The target is an RCK N-terminal domain-containing protein from a Blastocatellia bacterium.

Target sequence: MFRRVRHKPKLEDRLKCAWCGDDIADDVELFGIGAKARPDIDLAGQEGTLIDIFLARKDRNVQALVVTRDSPAKREGRDLLFVACGESCAEALRQAVGKEIELA

Starting antibody Fv, numbered sequentially along each chain: VH: QVQLVESGGGVVQPGGSLRLSCAASGFTFSSYDMHWVRQVPGKGLEWVAIIGYLNAYLYYADSVQGRFTISRDNSKKTLFLRMNSLRAEDTAVYYCAKALINSGAFDYWGQGTLVTVSS VL: DIQMTQSPSTLSASVGDRVTITCRASQGISNDLAWYQQKPGKAPKLLIYKASSLQSGVPSRFSGSGSGTEFTLTITSLQPEDFATYYCQQYDELFTFGQGTKVEIK

Predicted structure:
């Protein structure tokens, strides 16, 4: 009759700091900046993947993770998660993203 | 030193429930994908579930989808697996595993906890 | 699901031998492949990730090669502690293990 379509994430996209672009080293504490997608943005089929978000005020792309529908981050109201490698990058990212996207 | 210690295994009837725990230490727990992997005694390995870094995502093997729930408490550095509607084929040693930050390979494993589902 | 097929299923070897284990994926997985060693009653131990990267603390006699669908684990000059079961695992789409290869003494 009906079957759920299986979603199989691709994990080949490796984690980089969304601000400085450096590869995240092992043993580094990750800093997450949560955000809500605007209602007109369709994230279907992109759950669990990294996508580019264009920040017009900074004229640059920053990478965000699309959280999955059943995750604790989603339940806390986060559609997107920007990941930084340290407090300095996290604060810069929070400031830049927060000017264009609702933080969560 | 990275350490993962599973607990909560035991004998349970078919249709029963059980919750496994995995105590983690020696690394920044919230920053890593955590997994459950199982092994029927004398047989091969089967991936069960993942919960992502910063609580960002969940995925399950088809064989357990809808019956098992993976969760984590980052403040207590503990990973959980709640198993409902248990079947004989769920009998296995259950391992807690940590992934490398830039790959899906599992660099540290616990020693496992045995779950036996039998009448 | 991506199926992982190992060969041989069992391999008999002597100390000092060169041992080769093959893993084949049912579709291309680029280099998203790991190799594990497991001894009876113990958890698996990571040897190789990204097809060819040696995990810290693993002896240099272990090496991995391949990409796409065909992968090889090689042990040069087999040692007594290398008698174990070896598993490959893909992580391109979710996670799948091969069925294992038992390396036995003789």
């Amino acid at each position: 009759m009906f079957r759920r379509v299986r979603h199989k994430p691709k994990l080949e996209d490796r984690l980089k700091c969304a601000w400085c672009g450096d590869d995240i080293a092992d043993d580094v504490e990750l800093f997450g900046i949560g955000a809500k997608a605007r209602p007109d943005i369709d994230l279907a089929g992109q759950e669990g993947t990294l996508i580019d978000i264009f920040l017009a005020r900074k004229d640059r792309n920053v990478q965000a993770l699309v959280v999955t529908r059943d995750s604790p981050a989603k339940r806390e109201g986060r559609d997107l998660l920007f990941v930084a490698c340290g407090e300095s990058c996290a604060e810069a990212l929070r400031q830049a993203v927060g000017k264009e996207i609702e933080l969560a | 030193q990275v350490q993962l210690v599973e607990s909560g295994g035991g004998v349970v009837q078919p249709g029963g429930s059980l919750r496994l725990s995995c105590a983690a230490s020696g690394f920044t727990f919230s920053s890593y994908d955590m997994h459950w992997v199982r092994q029927v005694p004398g047989k091969g390995l089967e991936w069960v579930a993942i919960i992502g870094y910063l609580n960002a995502y969940l995925y399950y093997a088809d064989s357990v989808q809808g019956r098992f729930t993976i969760s984590r408490d980052n403040s207590k550095k503990t990973l959980f697996l709640r198993m409902n509607s248990l079947r004989a084929e769920d009998t296995a040693v259950y391992y807690c595993a940590k992934a490398l930050i830039n790959s899906g390979a599992f660099d540290y494993w616990g020693q496992g906890t045995l779950v036996t589902v039998s009448s | 699901d991506i199926q992982m097929t190992q060969s041989p299923s069992t391999l008999s070897a002597s100390v000092g031998d060169r041992v080769t284990i093959t893993c084949r994926a049912s579709q291309g997985i680029s280099n998203d492949l790991a190799w594990y060693q497991q001894k009876p009653g113990k958890a698996p131990k990571l040897l190789i990730y990204k097809a060819s990267s040696l995990q810290s603390g693993v002896p240099s006699r272990f090496s991995g090669s391949g990409s796409g669908t065909e992968f090889t684990l090689t042990i040069t000059s087999l040692q007594p502690e290398d008698f174990a079961t070896y598993y490959c695992q893909q992580y391109d789409e979710l996670f799948t293990f091969g069925q294992g290869t038992k390396v036995e003494i003789k």

All structures and binding outcomes here are computer predictions, not measurements.

Relative to the starting design, would heavy-chain A56M be expected to raise or lower binding? Lower it, most likely, and by a lot. Heavy-chain Ala56, in CDR-H2, uses its backbone to hydrogen bond with the target's Thr68 and Ser71. With methionine there, the model cannot settle on a reliable way to dock the antibody. Backbone bonds need a close approach, which may leave no room for a long side chain, so Ala56 stays.

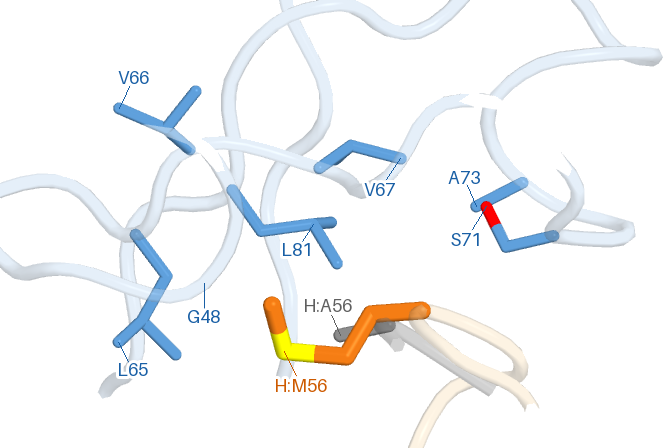
Heavy-chain A56M near the target's Leu65, Val67, Ser71 and Ala73, with the old side chain gray, the new one orange and target residues blue. Here and below, any dashes link polar atoms that lie close in one sampled model; the text follows the consensus of the predictions, so the two can differ.

Does heavy-chain Y53M reduce the antibody's predicted affinity for the target? No, it raises it. Heavy-chain Tyr53, also in CDR-H2, rests against a greasy patch formed by the target's Leu15, Leu30 and Leu65. Methionine keeps Leu15 and Leu30 and lets go of Leu65. Meanwhile heavy-chain Leu54 reaches the target's Val83, and heavy-chain Asn102 loses a hydrogen bond to the backbone of the target's Ile24. A flexible, nonpolar chain may fit among these leucines more easily than a rigid ring with a hydroxyl. This mutant becomes the best design so far.

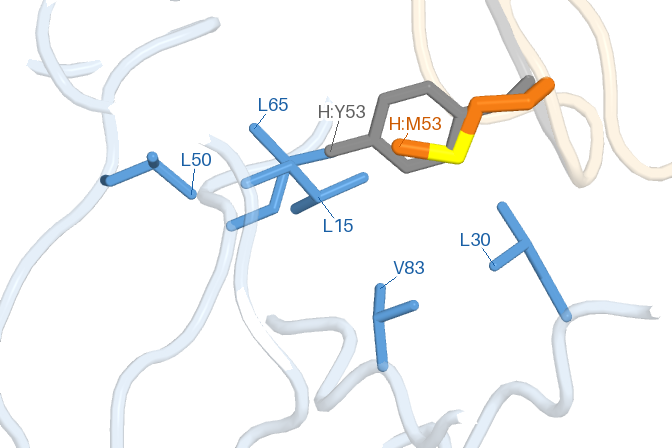
Heavy-chain Y53M with the target's Leu15, Leu30, Leu65 and Val83.

Does heavy-chain L58Y weaken binding? Yes, predicted affinity falls sharply. Heavy-chain Leu58 lies against the target's Asp70 and Ser71 and makes a backbone hydrogen bond to its Thr68. Tyrosine still touches Asp70 and Ser71, reaches Pro72 and bonds to the Asp70 backbone, but the link from this position to Thr68 is gone. Heavy-chain Ala56 gains a bond to Thr68, while heavy-chain Ile51 and Leu54 lose nonpolar contacts. The larger ring probably shifts how CDR-H2 sits, and Leu58 is kept.

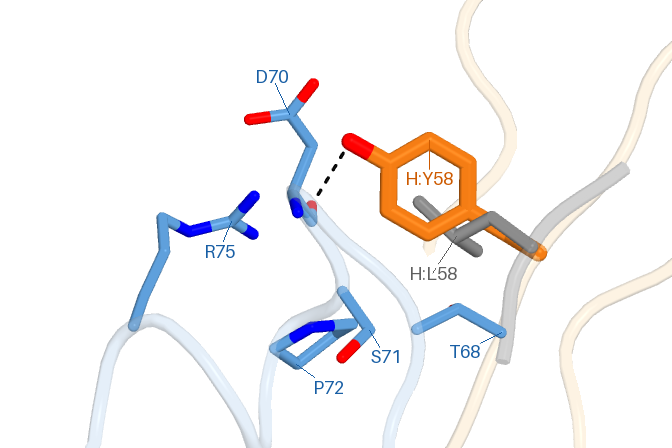
Heavy-chain L58Y beside the target's Thr68, Asp70, Ser71 and Pro72.

Would light-chain N31D be expected to raise or lower binding, compared with the best design so far? Neither; it would likely leave binding about the same. This CDR-L1 position makes no lasting contact with the target as asparagine or aspartate, so the new negative charge has no apparent partner. Heavy-chain Ile51 loses touch with the target's Pro72, at no evident cost. The swap is not carried forward.

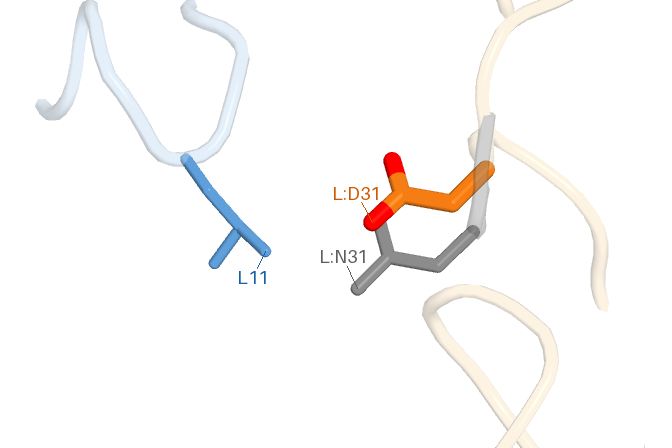
Light-chain N31D, shown with the target's Leu11.

Does heavy-chain N55V reduce the predicted affinity? Yes, it reduces it greatly. Heavy-chain Asn55 leans on the target's Pro72, and its backbone bonds to the backbone of the target's Ala73. With valine, no dependable bound arrangement emerges. Asparagine readily adopts turn shapes that are awkward for valine, which branches right beside the backbone, so the swap may distort CDR-H2. Asn55 stays.

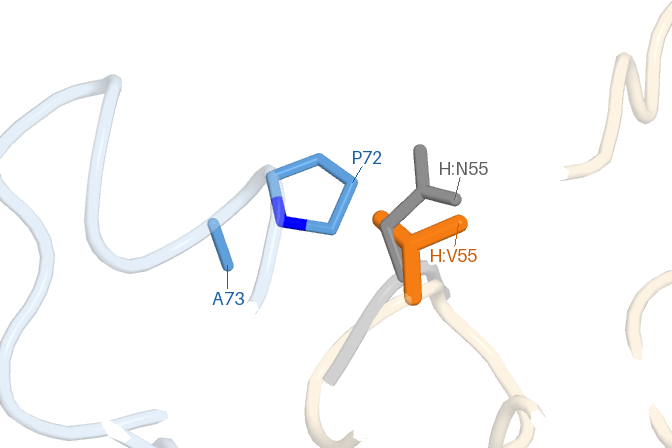
Heavy-chain N55V next to the target's Pro72 and Ala73.

Does light-chain Y91V cost any affinity? No, in the model it seems steady. Neither tyrosine nor valine at this CDR-L3 position keeps up a contact with the target. Some heavy-chain contacts reshuffle: Tyr32 moves its hydrogen bond from the target's Asp26 to its Val28, Ser31 and Leu100 gain contacts, and Leu54 slips off the target's Leu30 and Val83. These shifts appear to cancel or matter little, and the design keeps its tyrosine.

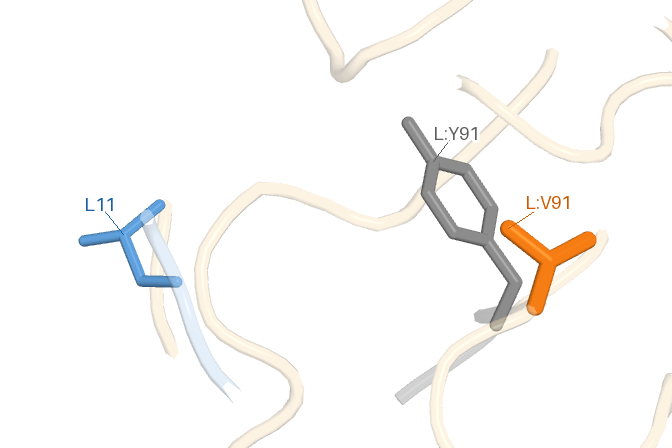
Light-chain Y91V, shown with the target's Leu11.

Would heavy-chain I101R be expected to strengthen or weaken binding? Strengthen it, most likely. Heavy-chain Ile101, in CDR-H3, touches the target's Ile24 and Asp26 but has no side-chain groups for hydrogen bonding. Arginine lies along the target's Asp26 and Leu30 and bonds to the backbone of its Ala25 and Val28. The long stem can preserve packing while the tip donates hydrogen bonds, a plausible source of the gain. Its positive charge may also suit this acidic loop, though no salt bridge appears. I101R joins Y53M in the best design so far.

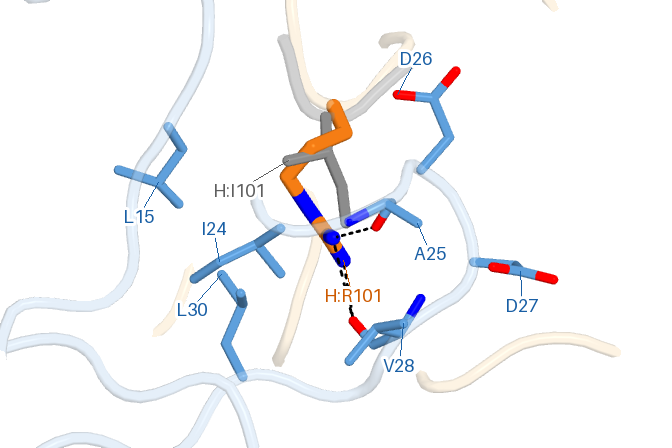
Heavy-chain I101R with the target's Ile24, Ala25, Asp26, Val28 and Leu30.

Does heavy-chain T28Y lower the predicted affinity? No, it raises it. Heavy-chain Thr28, in CDR-H1, sits against the target's Glu29, and tyrosine has the same partner. The broad ring may cover more of the glutamate's side chain, but the contacts alone do not explain the gain. The swap is carried forward with Y53M and I101R.

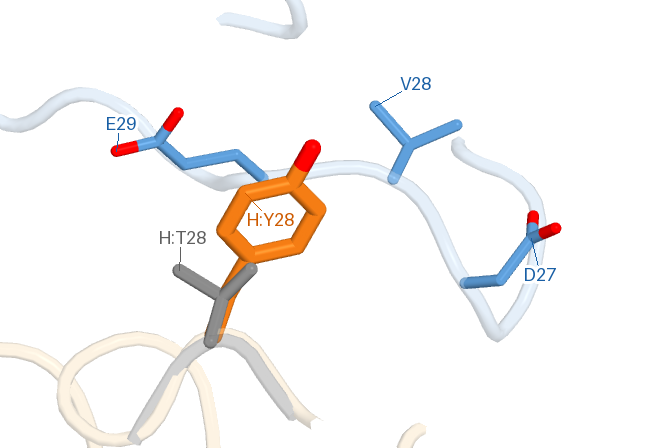
Heavy-chain T28Y beside the target's Asp27, Val28 and Glu29.

Does heavy-chain Y59P weaken binding? Yes, the model points to a steep drop. Heavy-chain Tyr59 bonds to the backbone of the target's Arg6 and nestles against its His7 and Thr68. Proline only grazes His7. Its neighbors suffer too: heavy-chain Tyr57 loses the target's Leu65, and heavy-chain Leu58 loses Ser71 and its bond to Thr68, although heavy-chain Ala56 gains a bond there. Proline removes the ring and also constrains the backbone, and either effect could be responsible. Tyr59 remains.

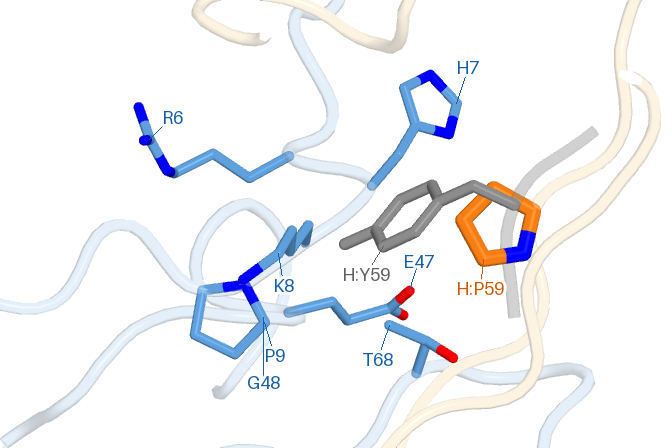
Heavy-chain Y59P with the target's Arg6, His7 and Thr68.

Relative to the best design so far, would heavy-chain L54M be expected to raise or lower binding? Lower it, most likely. In this design, heavy-chain Leu54 touches the target's Leu81. Methionine keeps that contact and extends to the target's Leu30, Phe31 and Gly32, but heavy-chain Met53 loses Leu30 and heavy-chain Ile51 loses the target's Pro72. The longer side chain may gain its contacts at its neighbors' expense, a reminder that touching more residues need not mean fitting better. Leu54 is retained.

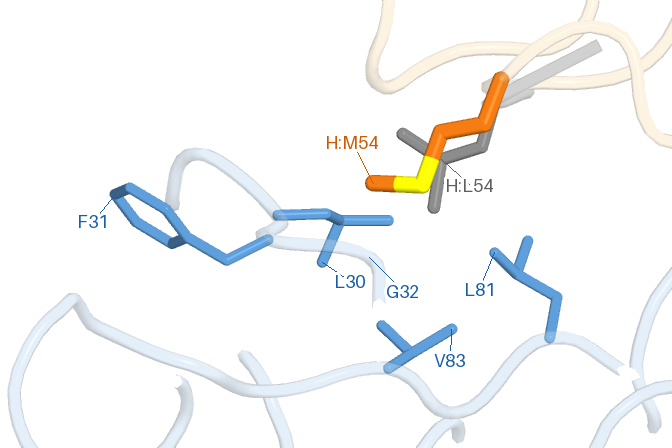
Heavy-chain L54M among the target's Leu30, Phe31, Gly32 and Leu81.

Does heavy-chain L58I reduce the predicted affinity? No, it leaves it roughly as is. Like leucine, isoleucine contacts the target's Ser71 and Pro72 and preserves the backbone bond to its Thr68. It gives up the target's Asp70, and heavy-chain Asn102 drifts from the target's Arg14. Taken with the tyrosine mutant, this suggests that the position suits a medium-sized aliphatic side chain that leaves the Thr68 bond intact. With nothing gained, leucine stays.

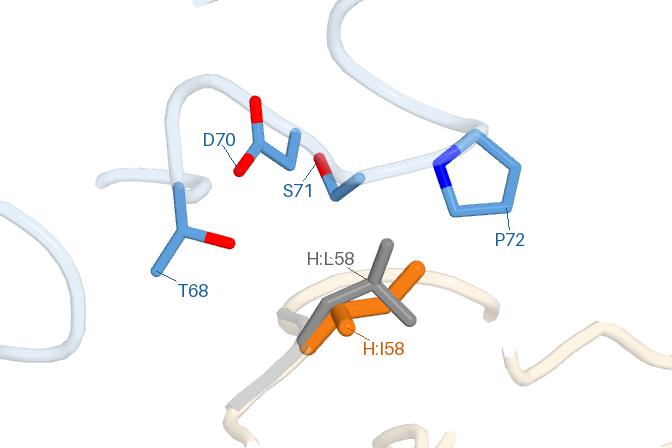
Heavy-chain L58I beside the target's Thr68, Asp70, Ser71 and Pro72.

Does heavy-chain S31A cost any affinity? Yes, a great deal, according to the model. Heavy-chain Ser31, in CDR-H1, touches the target's Leu30 and hydrogen bonds to its backbone. Alanine still touches Leu30 but lacks the hydroxyl for that bond. Heavy-chain Met53 also loses Leu30, while heavy-chain Tyr28 picks up the target's Asp27. Since the hydroxyl is all that the swap removes, its bond probably helps anchor this part of the interface. Ser31 is kept.

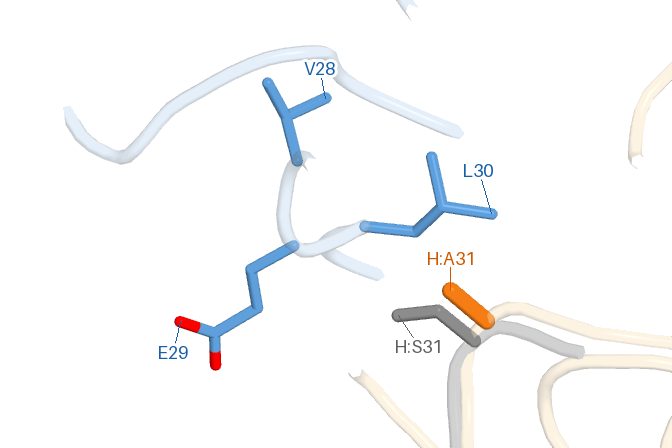
Heavy-chain S31A with the target's Val28, Glu29 and Leu30.

Would light-chain K50H be expected to raise or lower binding? Neither; binding would likely change little. In the starting design, this CDR-L2 lysine sits near the target's like-charged Arg14, but in the best design so far it has no persistent target contact. Histidine has none either, so there may be no repulsion left to relieve. The swap is not adopted.

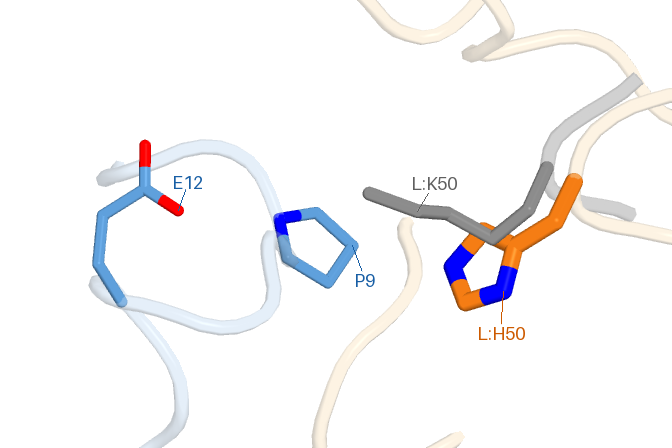
Light-chain K50H, shown with the target's Pro9 and Glu12.

Does heavy-chain Y57N reduce the predicted affinity? Yes, by a wide margin. Heavy-chain Tyr57 spans the target's Pro9, Leu65 and Thr68, whereas the small, polar asparagine reaches only Thr68. Salt bridges also vanish, from heavy-chain Asp33 to the target's Lys8 and from light-chain Asp32 and Asp92 to the target's Lys10. New hydrogen bonds from heavy-chain Ala56 and Tyr59 do not compensate. The ring likely fills a largely nonpolar space between separate stretches of the target, and Tyr57 stays.

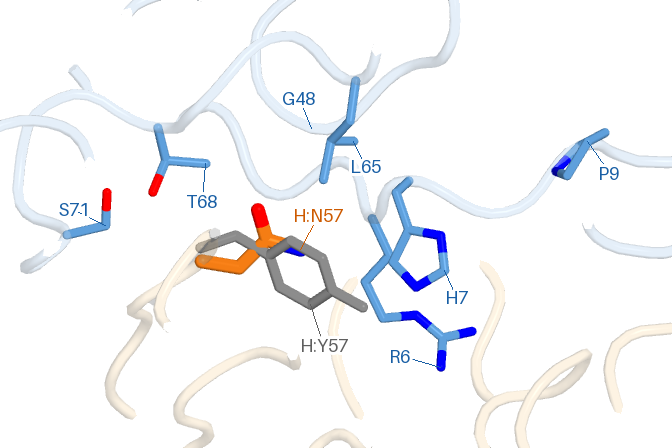
Heavy-chain Y57N with the target's Pro9, Leu65 and Thr68.

Does light-chain L94S weaken binding? No, predicted affinity seems steady. Light-chain Leu94, in CDR-L3, rests on the target's His7, while serine instead hydrogen bonds to its Arg4. The same salt bridges disappear as with heavy-chain Y57N, this time with no clear penalty. Unless the new bond offsets them, they probably contribute little, which points to lost packing as the likelier problem for Y57N. Leu94 remains.

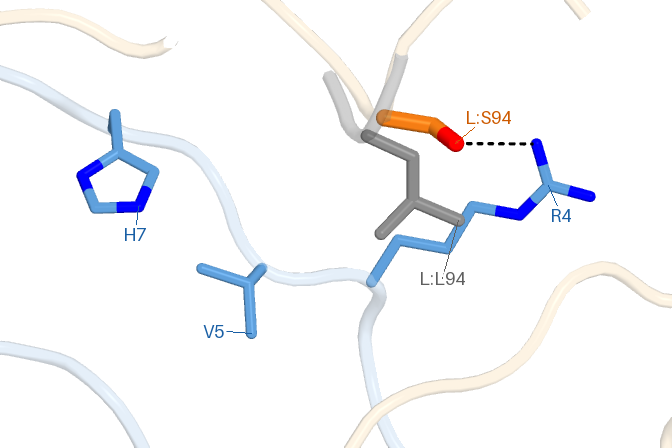
Light-chain L94S near the target's Arg4, Val5 and His7.

The best design overall carries heavy-chain T28Y/Y53M/I101R and an unchanged light chain. Its interface is modelled with confidence, and it is predicted to bind far better than the starting antibody.

Final sequence: VH: QVQLVESGGGVVQPGGSLRLSCAASGFYFSSYDMHWVRQVPGKGLEWVAIIGMLNAYLYYADSVQGRFTISRDNSKKTLFLRMNSLRAEDTAVYYCAKALRNSGAFDYWGQGTLVTVSS VL: DIQMTQSPSTLSASVGDRVTITCRASQGISNDLAWYQQKPGKAPKLLIYKASSLQSGVPSRFSGSGSGTEFTLTITSLQPEDFATYYCQQYDELFTFGQGTKVEIK

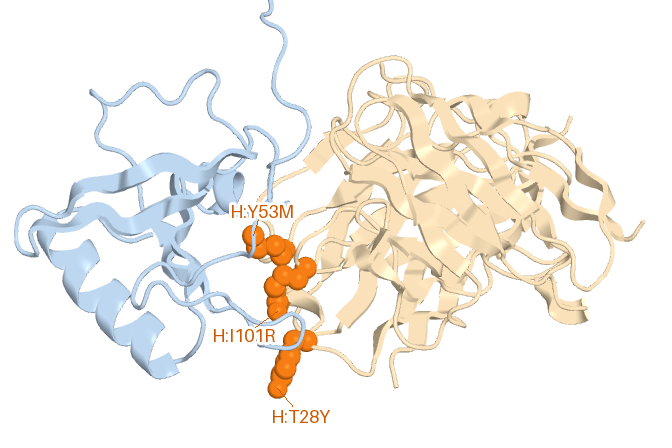
The whole final complex, with the target pale blue, the antibody pale orange and the side chains that differ from the start as orange spheres.

Against this target, the predictions favor an interface carried by the heavy chain. Along the target's Ala25 to Leu30, they favor a hydroxyl at heavy-chain position 31 to bond with the Leu30 backbone, a long hydrogen-bond donor such as Arg101, and Tyr28 against the target's Glu29. At the target's leucine-rich surface, they prefer methionine to tyrosine at heavy-chain position 53 and leucine to methionine at 54.

The rest of CDR-H2 appears to need a close backbone fit to the target's Thr68 to Ala73. Here the predictions favor heavy-chain Asn55, a small Ala56, leucine or isoleucine at 58, and tyrosines at 57 and 59, whose rings also reach the target's N-terminal segment. They argue against added bulk at heavy-chain 56 or 58, valine at 55, proline at 59, and losing the ring at 57 or the hydroxyl at 31. The light-chain swaps tried at 31, 50, 91 and 94 offer little predicted gain or loss.